# Minibinder design against a small secreted protein from Lentzea

Target sequence: MARAVVAVLSSVLVASCTGGSPTSTTPTATEADVVAWLDQVCGAVAGTASGLSTEPSIDLSDPAKLKAGLSDWLSIQLAAAEKSAGELEPLENGPHPKAGELVGAAENGVGQIRTLLSDTKSKVDSAPDATAVITAFTEMMTKAAAVENTGADVRRKVDESGLAEAAKKAGKCRELDPSTSSQPTS

Starting minibinder: MFEKKILINMIPIIEEFIAVLRKMLEKLPDDDDGEEEKKKIKKLLDKLRPLLNKYINKIKKQQ

Predicted starting complex, target first:
């Protein structure tokens, strides 16, 4: 009479022990992986840059239309910058030792744009007259020069990280700065 | 990078803003309140014109 008082206990151990999900081995990043990641970074930034290509509605004869038109334009830009920030966050973990630092610089630049747009929209929405609306928007444009310095910092980090050649191969990086791609005399 | 794209897109906005501010100067009265408002607008124009020229010159240098 074979009473298998069954070592059910043993079978559980066997099922769980084999390093079977195995290859959590982190793969070595390839140039193709880095190019694809940079393409995503540039794509995330491009949403903010392309939004600025739309023109705001300006109507001198109707202060309410001027205010509403500028407020609506600012809302569109702010939403685009918020979307860019959300897309950049997961890219911090990209396949490069400097990914966090590079994406962090891009996030800081987008964050400065978000703050500038939000502050300007608040001033426009609370403005008592057309002159106050135009003053707020003009101050925004004067302050936008600070974004130029952030872009230079990102470019420097790309160069210092050895990523300039990979960025040239990333289609959305080329689309973002077509003047750079027109000088391939290297 | 996106700096050049921002500069190109900002130029027509700055030009339109200068035109708007000039039209406001033409409409303002010559009384004390109108003269105070004209001073504010002239200060804005003094900021915008150099900024416009700076952006135009940066784009020319990059070509």
């Amino acid at each position: 009479m074979a009473r298998a008082v069954v070592a059910v206990l043993s079978s559980v151990l066997v099922a769980s022990c084999t390093g079977g999900s195995p290859t959590s081995t982190t793969p070595t990043a390839t140039e193709a992986d880095v190019v694809a990641w940079l393409d995503q970074v540039c794509g995330a930034v491009a949403g903010t840059a392309s939004g600025l290509s739309t023109e705001p509605s300006i109507d001198l004869s109707d202060p309410a239309k001027l205010k509403a038109g500028l407020s609506d334009w600012l809302s569109i830009q702010l939403a685009a910058a918020e979307k860019s920030a959300g897309e950049l966050e997961p890219l911090e973990n990209g396949p490069h030792p400097k990914a966090g630092e590079l994406v962090g610089a891009a996030e800081n630049g987008v964050g400065q744009i978000r703050t500038l747009l939000s502050d300007t929209k608040s001033k426009v929405d609370s403005a008592p007259d057309a002159t106050a609306v135009i003053t707020a928007f003009t101050e925004m444009m004067t302050k936008a020069a600070a974004v130029e310095n952030t872009g230079a910092d990102v470019r420097r980090k790309v160069d210092e990280s050895g990523l300039a050649e990979a960025a040239k191969k990333a289609g959305k990086c080329r689309e973002l700065d077509p003047s750079t791609s027109s000088q391939p005399t290297s | 990078m996106f700096e050049k794209k921002i500069l190109i897109n900002m130029i027509p906005i700055i030009e339109e803003f200068i035109a708007v501010l000039r039209k406001m100067l033409e409409k303002l009265p010559d009384d004390d309140d109108g003269e105070e408002e004209k001073k504010k607008i002239k200060k804005l124009l003094d900021k915008l014109r150099p900024l416009l020229n700076k952006y135009i010159n940066k784009i020319k240098k990059q070509q």

All structures and binding outcomes described here were computed, not measured.

## The binder's N-terminus and first helix

The first variant was E3S+V20I+L44F. The binder's Glu3 had touched target Gly151 and formed a salt bridge with Arg155, its Val20 had rested on target Ile58 and Leu60, and its Leu44 on target Thr135 and Thr138. The variant ranked far lower than the starting design. No reliable model of the complex emerged, so neither the new contacts nor the substitution responsible could be identified.

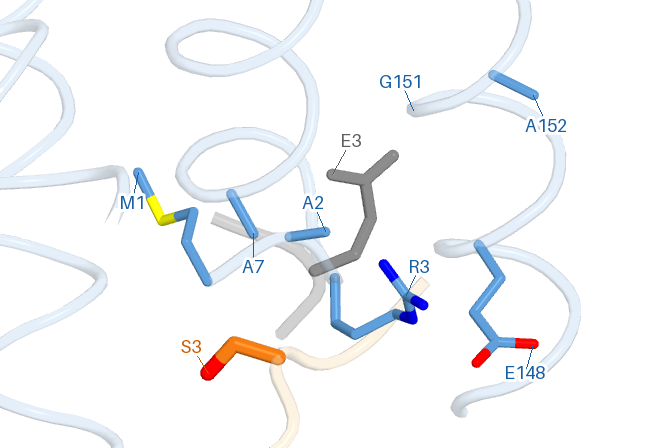
E3S near target Arg3, Glu148 and Gly151, with the old side chain in gray, the new one in orange and target residues in blue. Throughout, dashed lines are the polar contacts of just the one model drawn; a bond that most other predictions lack is treated as absent in the text.

N9Q lengthened a first-helix side chain that lay against target Leu52 and Ser53. The ranking stayed about level, and the starting sequence remained the working design. Gln9 hydrogen-bonded to the backbone of target Thr54, but the binder shifted and lost contacts elsewhere, which may have offset the new bond.

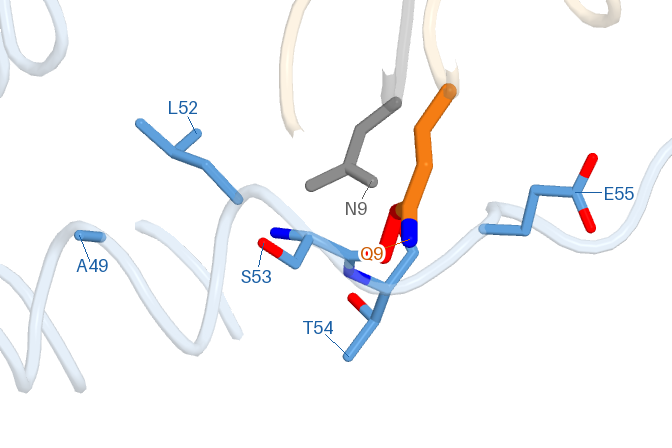
N9Q beside target Leu52, Ser53 and Thr54.

M24W put a large aromatic ring where the binder's methionine touched target Thr131 and Ile134. Predicted binding was essentially unchanged, and Met24 stayed. The tryptophan kept both neighbors and also reached target Leu60 and Ala130, suggesting that this end of the helix had room for bulk but little need of it.

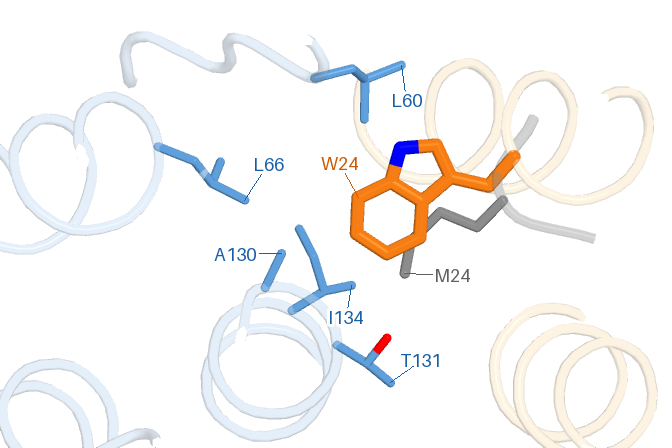
M24W among target Leu60, Ala130, Thr131 and Ile134.

K5T shortened the binder's Lys5, which sat near the start of the first helix against target Ala49. This variant ranked about the same and was set aside. Thr5 still touched Ala49 and added a hydrogen bond to the backbone of target Leu176, without evident benefit.

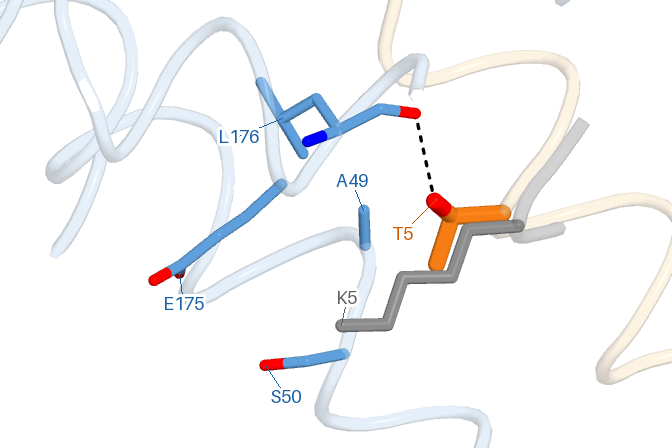
K5T near target Ala49 and Leu176.

K5P replaced the same lysine beside target Ala49 with proline. It was predicted to bind better and became the working design. Pro5 kept the Ala49 contact, while the binder's Met1 reached target Val45 and its Phe2 reached target Thr48 and Val110. Proline fits well in the first turn of a helix and restricts the backbone, so it may have organized the N-terminus in a way that neither lysine nor threonine could.

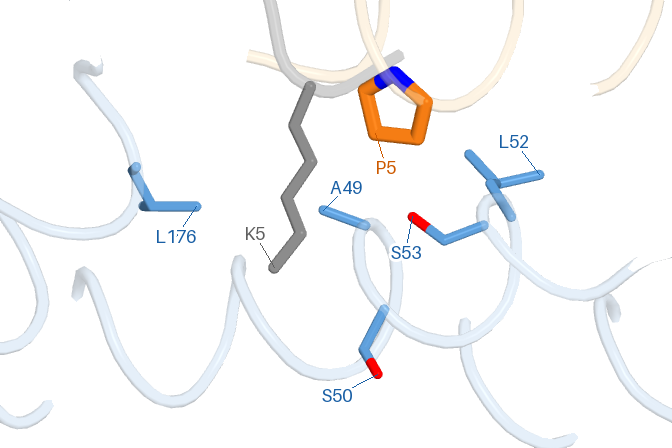
K5P beside target Ala49, Leu52 and Ser53.

F2M removed the binder's ring from a patch formed by target Val45, Thr48, Ala49, Gly109, Val110 and Ile113. The variant ranked neither higher nor lower to any real degree, and Phe2 was retained. Met2 touched only Val45. That so much contact could go at no apparent cost suggested that this loop residue was not a firm anchor.

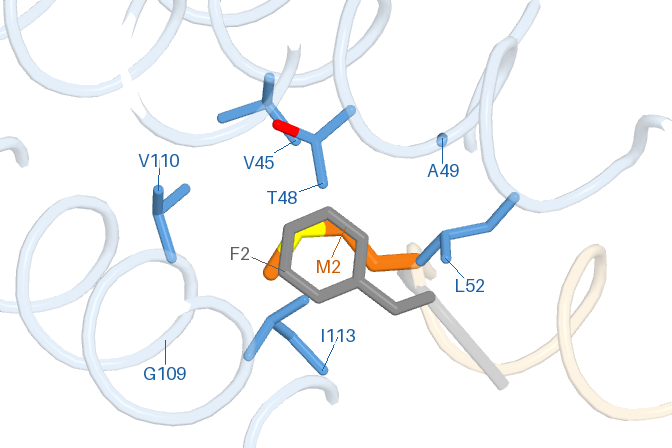
F2M with target Val45, Thr48, Ala49, Val110 and Ile113.

## The patch around target Met141

M10F introduced a ring on the first helix, where the binder's Met10 leaned on target Met141. The result was expected to be a far stronger binder, and it took over as the working design. Phe10 touched target Trp73 and Met140 as well as Met141. Its broad, rigid face probably filled a hydrophobic recess that the slender methionine had left partly empty.

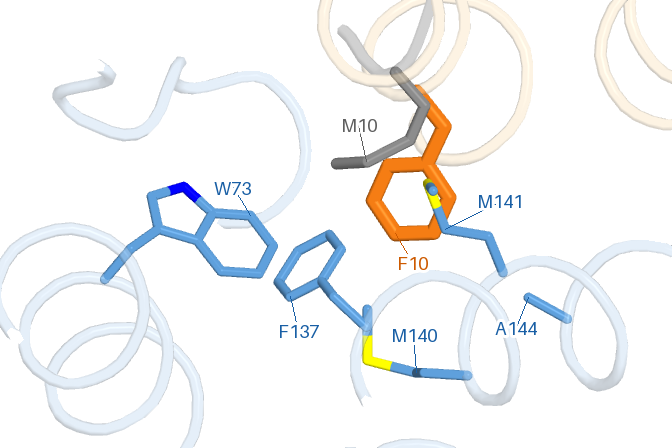
M10F among target Trp73, Met140 and Met141.

F10L exchanged that ring, in contact with target Trp73, Met140 and Met141, for a branched aliphatic side chain. The variant ranked far worse, so Phe10 stayed. Leu10, like the original methionine, reached only Met141. Hydrophobicity alone was apparently not enough, and the site seemed to need the shape and reach of the ring.

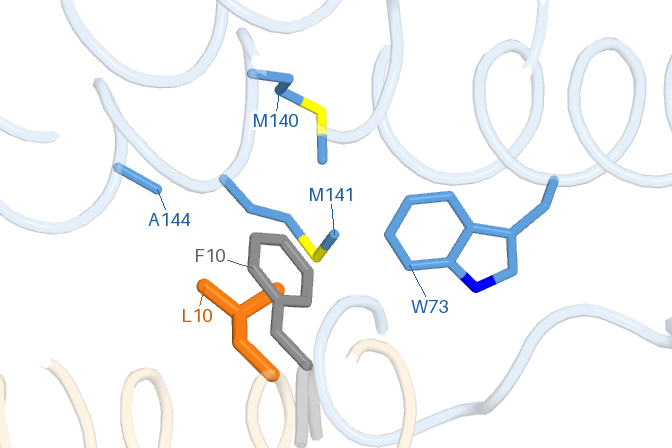
F10L facing target Trp73, Met140 and Met141.

On the binder's second helix, L51V shortened a leucine that lay across target Met141 and Thr142. Predicted binding was far worse, and the substitution was dropped. Val51 only grazed target Thr138, Met141 and Thr142, and the binder moved, with its Phe2 finding different partners. Valine was probably too short to span the gap between the helices.

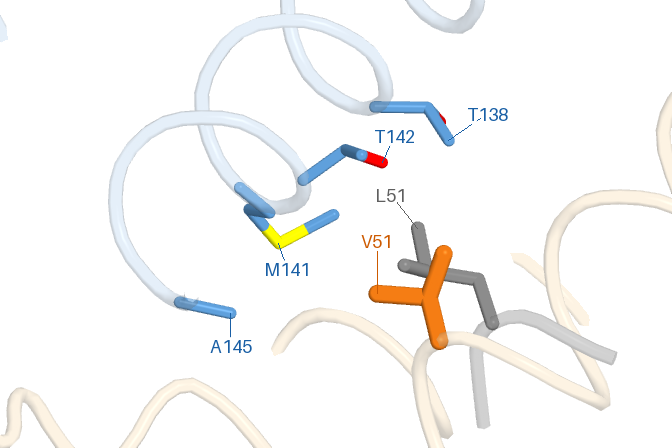
L51V opposite target Thr138, Met141 and Thr142.

F17W enlarged the binder's Phe17, which was nestled among target Ile58, Leu70, Ile134, Phe137 and Met141. This variant ranked far lower than the working design and was not kept. Trp17 retained those neighbors and even hydrogen-bonded to target Thr138, but the binder was displaced and its N-terminal contacts rearranged. The indole was likely too bulky for the pocket, a cost the hydrogen bond could not repay.

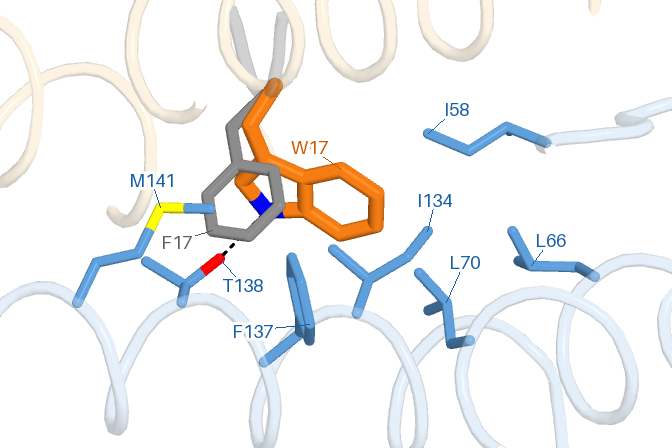
F17W among target Leu70, Ile134, Phe137, Thr138 and Met141, with the old binder laid onto the new pose.

L51A cut the binder's leucine over target Met141 and Thr142 back to a methyl group. A far weaker binder was predicted, and Leu51 was retained. Ala51 made no lasting contact with the target. Alanine favors helices, so its similar showing to valine pointed to lost hydrophobic reach, more than helix stability, as the likely cause.

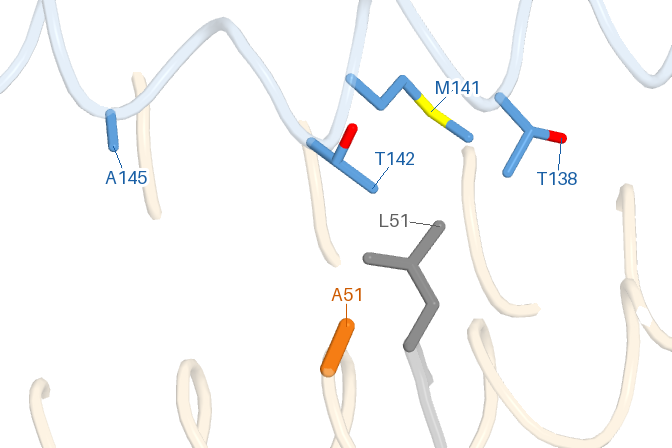
L51A opposite target Met141, Thr142 and Ala145.

## The target's Glu55–Leu60 loop and the interface rim

E16D shortened an acidic binder side chain that rested on target Ile58. The ranking hardly moved, and Glu16 stayed. Asp16 touched target Ile58 and Leu60. Neither acid had a charged partner on the target, which may explain why length mattered so little.

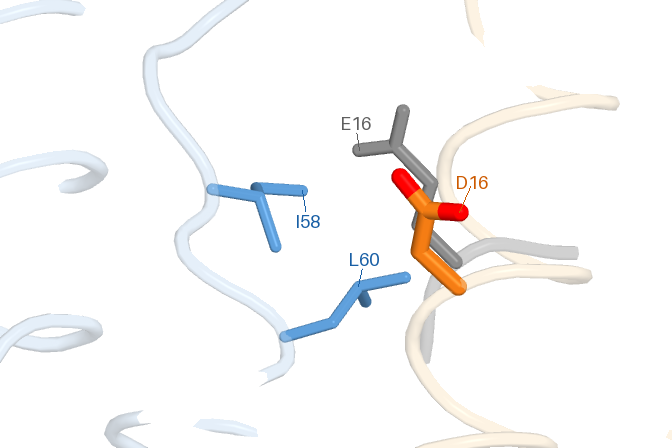
E16D beside target Ile58 and Leu60.

P12K+K58E+I59V changed both binder helices. Pro12 had only brushed target Glu55, Lys58 had touched target Ala145 and hydrogen-bonded to its backbone, and Ile59 had no consistent target contact. The combination ranked higher and became the working design. Lys12 formed a salt bridge with target Glu55, Glu58 sat near the like-charged target Glu148, and Val59 still had no steady partner. The binder also shifted, bringing its Ile6 onto target Ala49 and Ser53. The salt bridge and the removal of a proline from within a helix were plausible benefits, perhaps outweighing some repulsion at Glu58, but no substitution was tested alone.

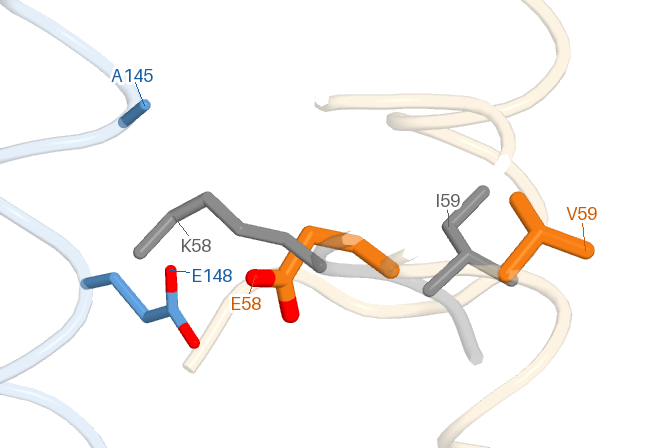
K58E+I59V near target Ala145 and Glu148.

V20I, this time by itself, added a methyl group to the binder's valine against target Leu60. It was predicted to bind about as well as the working design, which kept Val20. Ile20 extended to target Pro63 and Leu66 without clear gain. This tolerance hinted that E3S or L44F had been the trouble in the first variant, although the surrounding sequence had since changed.

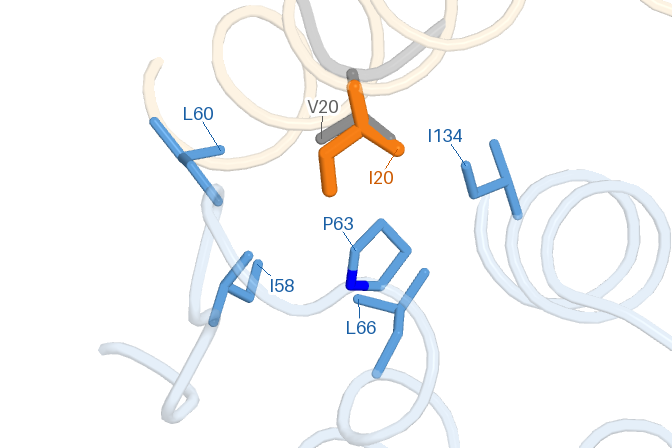
V20I with target Leu60, Pro63 and Leu66.

## The Ile134–Phe137 pocket and the binder's N-terminus

F17D+L44H+L48Y placed polar groups at three hydrophobic binder positions. Phe17 had contacted target Leu70, Ile134, Phe137 and Met141, Leu44 had lain on target Thr131, Ile134 and Thr135, and Leu48 on target Thr138. The variant ranked far worse and was discarded. Asp17 touched only Ile134. His44 hydrogen-bonded to Thr135, and Tyr48 to Thr138 and the Ile134 backbone. Putting a charge in a hydrophobic pocket probably cost more than these bonds returned, though the effects of the three substitutions could not be separated.

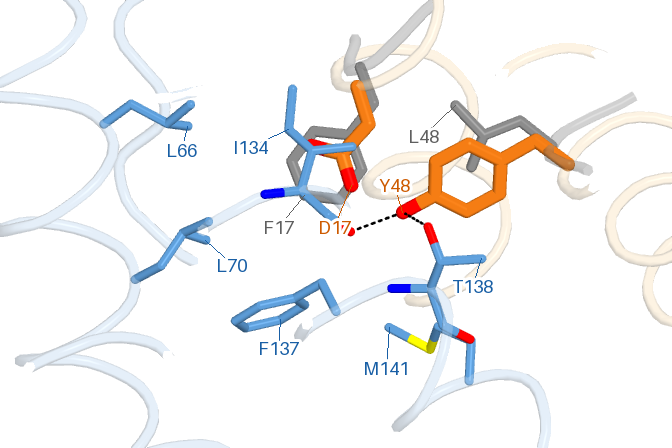
F17D+L48Y with target Leu70, Ile134, Phe137, Thr138 and Met141.

M1K put a charged side chain at the binder's first position, where methionine had been touching target Pro178. Expected binding was much the same, and Met1 remained. Lys1 made a backbone hydrogen bond with target Glu148. This terminal residue changed partners from model to model and was probably too mobile to contribute much.

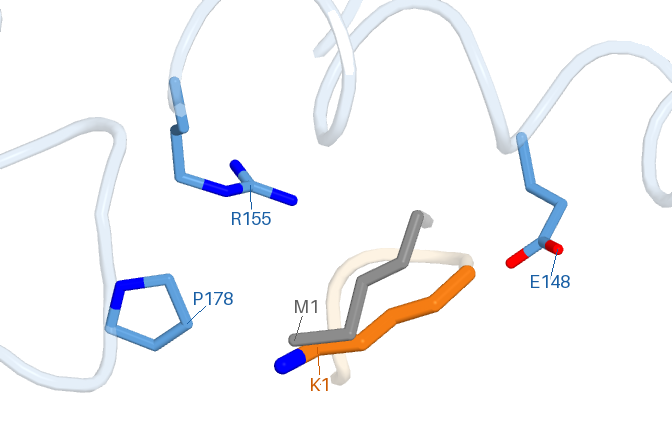
M1K near target Glu148, Arg155 and Pro178.

F17L placed a smaller, still nonpolar side chain where the binder's phenylalanine met target Leu70, Ile134, Phe137 and Met141. The variant was predicted to bind better and became the working design. Leu17 sat against target Leu66, Ile134 and Phe137. Elsewhere, the binder's Phe10 regained contact with target Trp73, and its Leu51 with target Met141. Together with the tryptophan result, this suggested a tight pocket in which less bulk let the neighboring anchors settle.

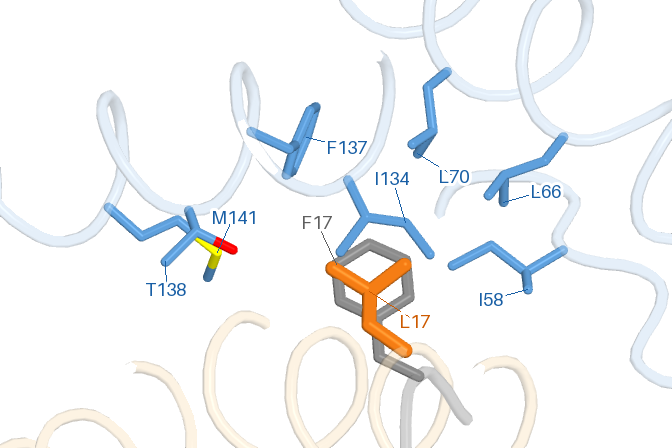
F17L among target Leu66, Leu70, Ile134 and Phe137.

## The resulting complex

The best design overall carried K5P+M10F+P12K+F17L+K58E+I59V. It ranked far higher than the starting design, and its interface was predicted with confidence.

Final minibinder: MFEKPILINFIKIIEELIAVLRKMLEKLPDDDDGEEEKKKIKKLLDKLRPLLNKYINEVKKQQ

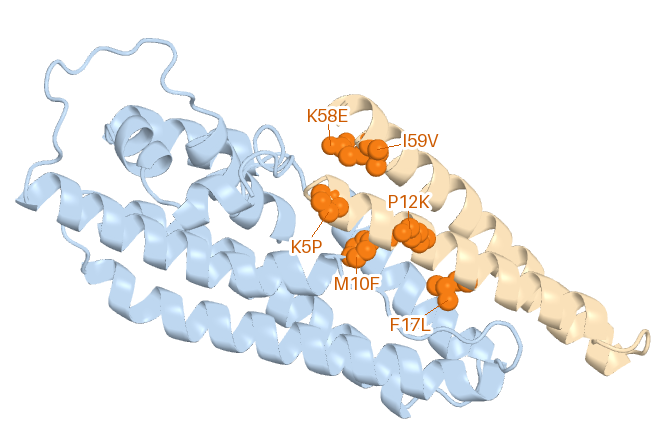
The whole final complex, with the target in pale blue, the binder in pale orange and the side chains that differ from the start as orange spheres.

## What the target wants from a binder

The predictions favored a closely fitted hydrophobic core built on binder positions 10, 17 and 51. Position 10 did best with an aromatic ring against target Trp73 and Met141, where methionine and leucine fell well short. Position 17 preferred a medium-sized nonpolar residue against target Leu66, Ile134 and Phe137, with leucine ahead of phenylalanine and tryptophan far behind. Position 51 needed the reach of leucine to cover target Met141 and Thr142.

Around this core, the models favored proline at binder position 5, near the start of the first helix. Lysine at position 12, paired with target Glu55, was a reasonable choice, though supported only as part of a combination. The binder's Leu44 and Leu48 covered target Ile134, Thr135 and Thr138, and were changed only in combinations that ranked far lower, so keeping them was the cautious option. Binder positions 1, 2, 9, 16, 20 and 24 accepted the substitutions tried with little predicted effect.

The predictions argued against losing the ring at position 10, shortening position 51, and overfilling position 17 or, less certainly, putting a charge there. Added hydrogen bonds and wider contact at the rim did not by themselves improve predicted binding, which depended more on the size and shape of the core side chains.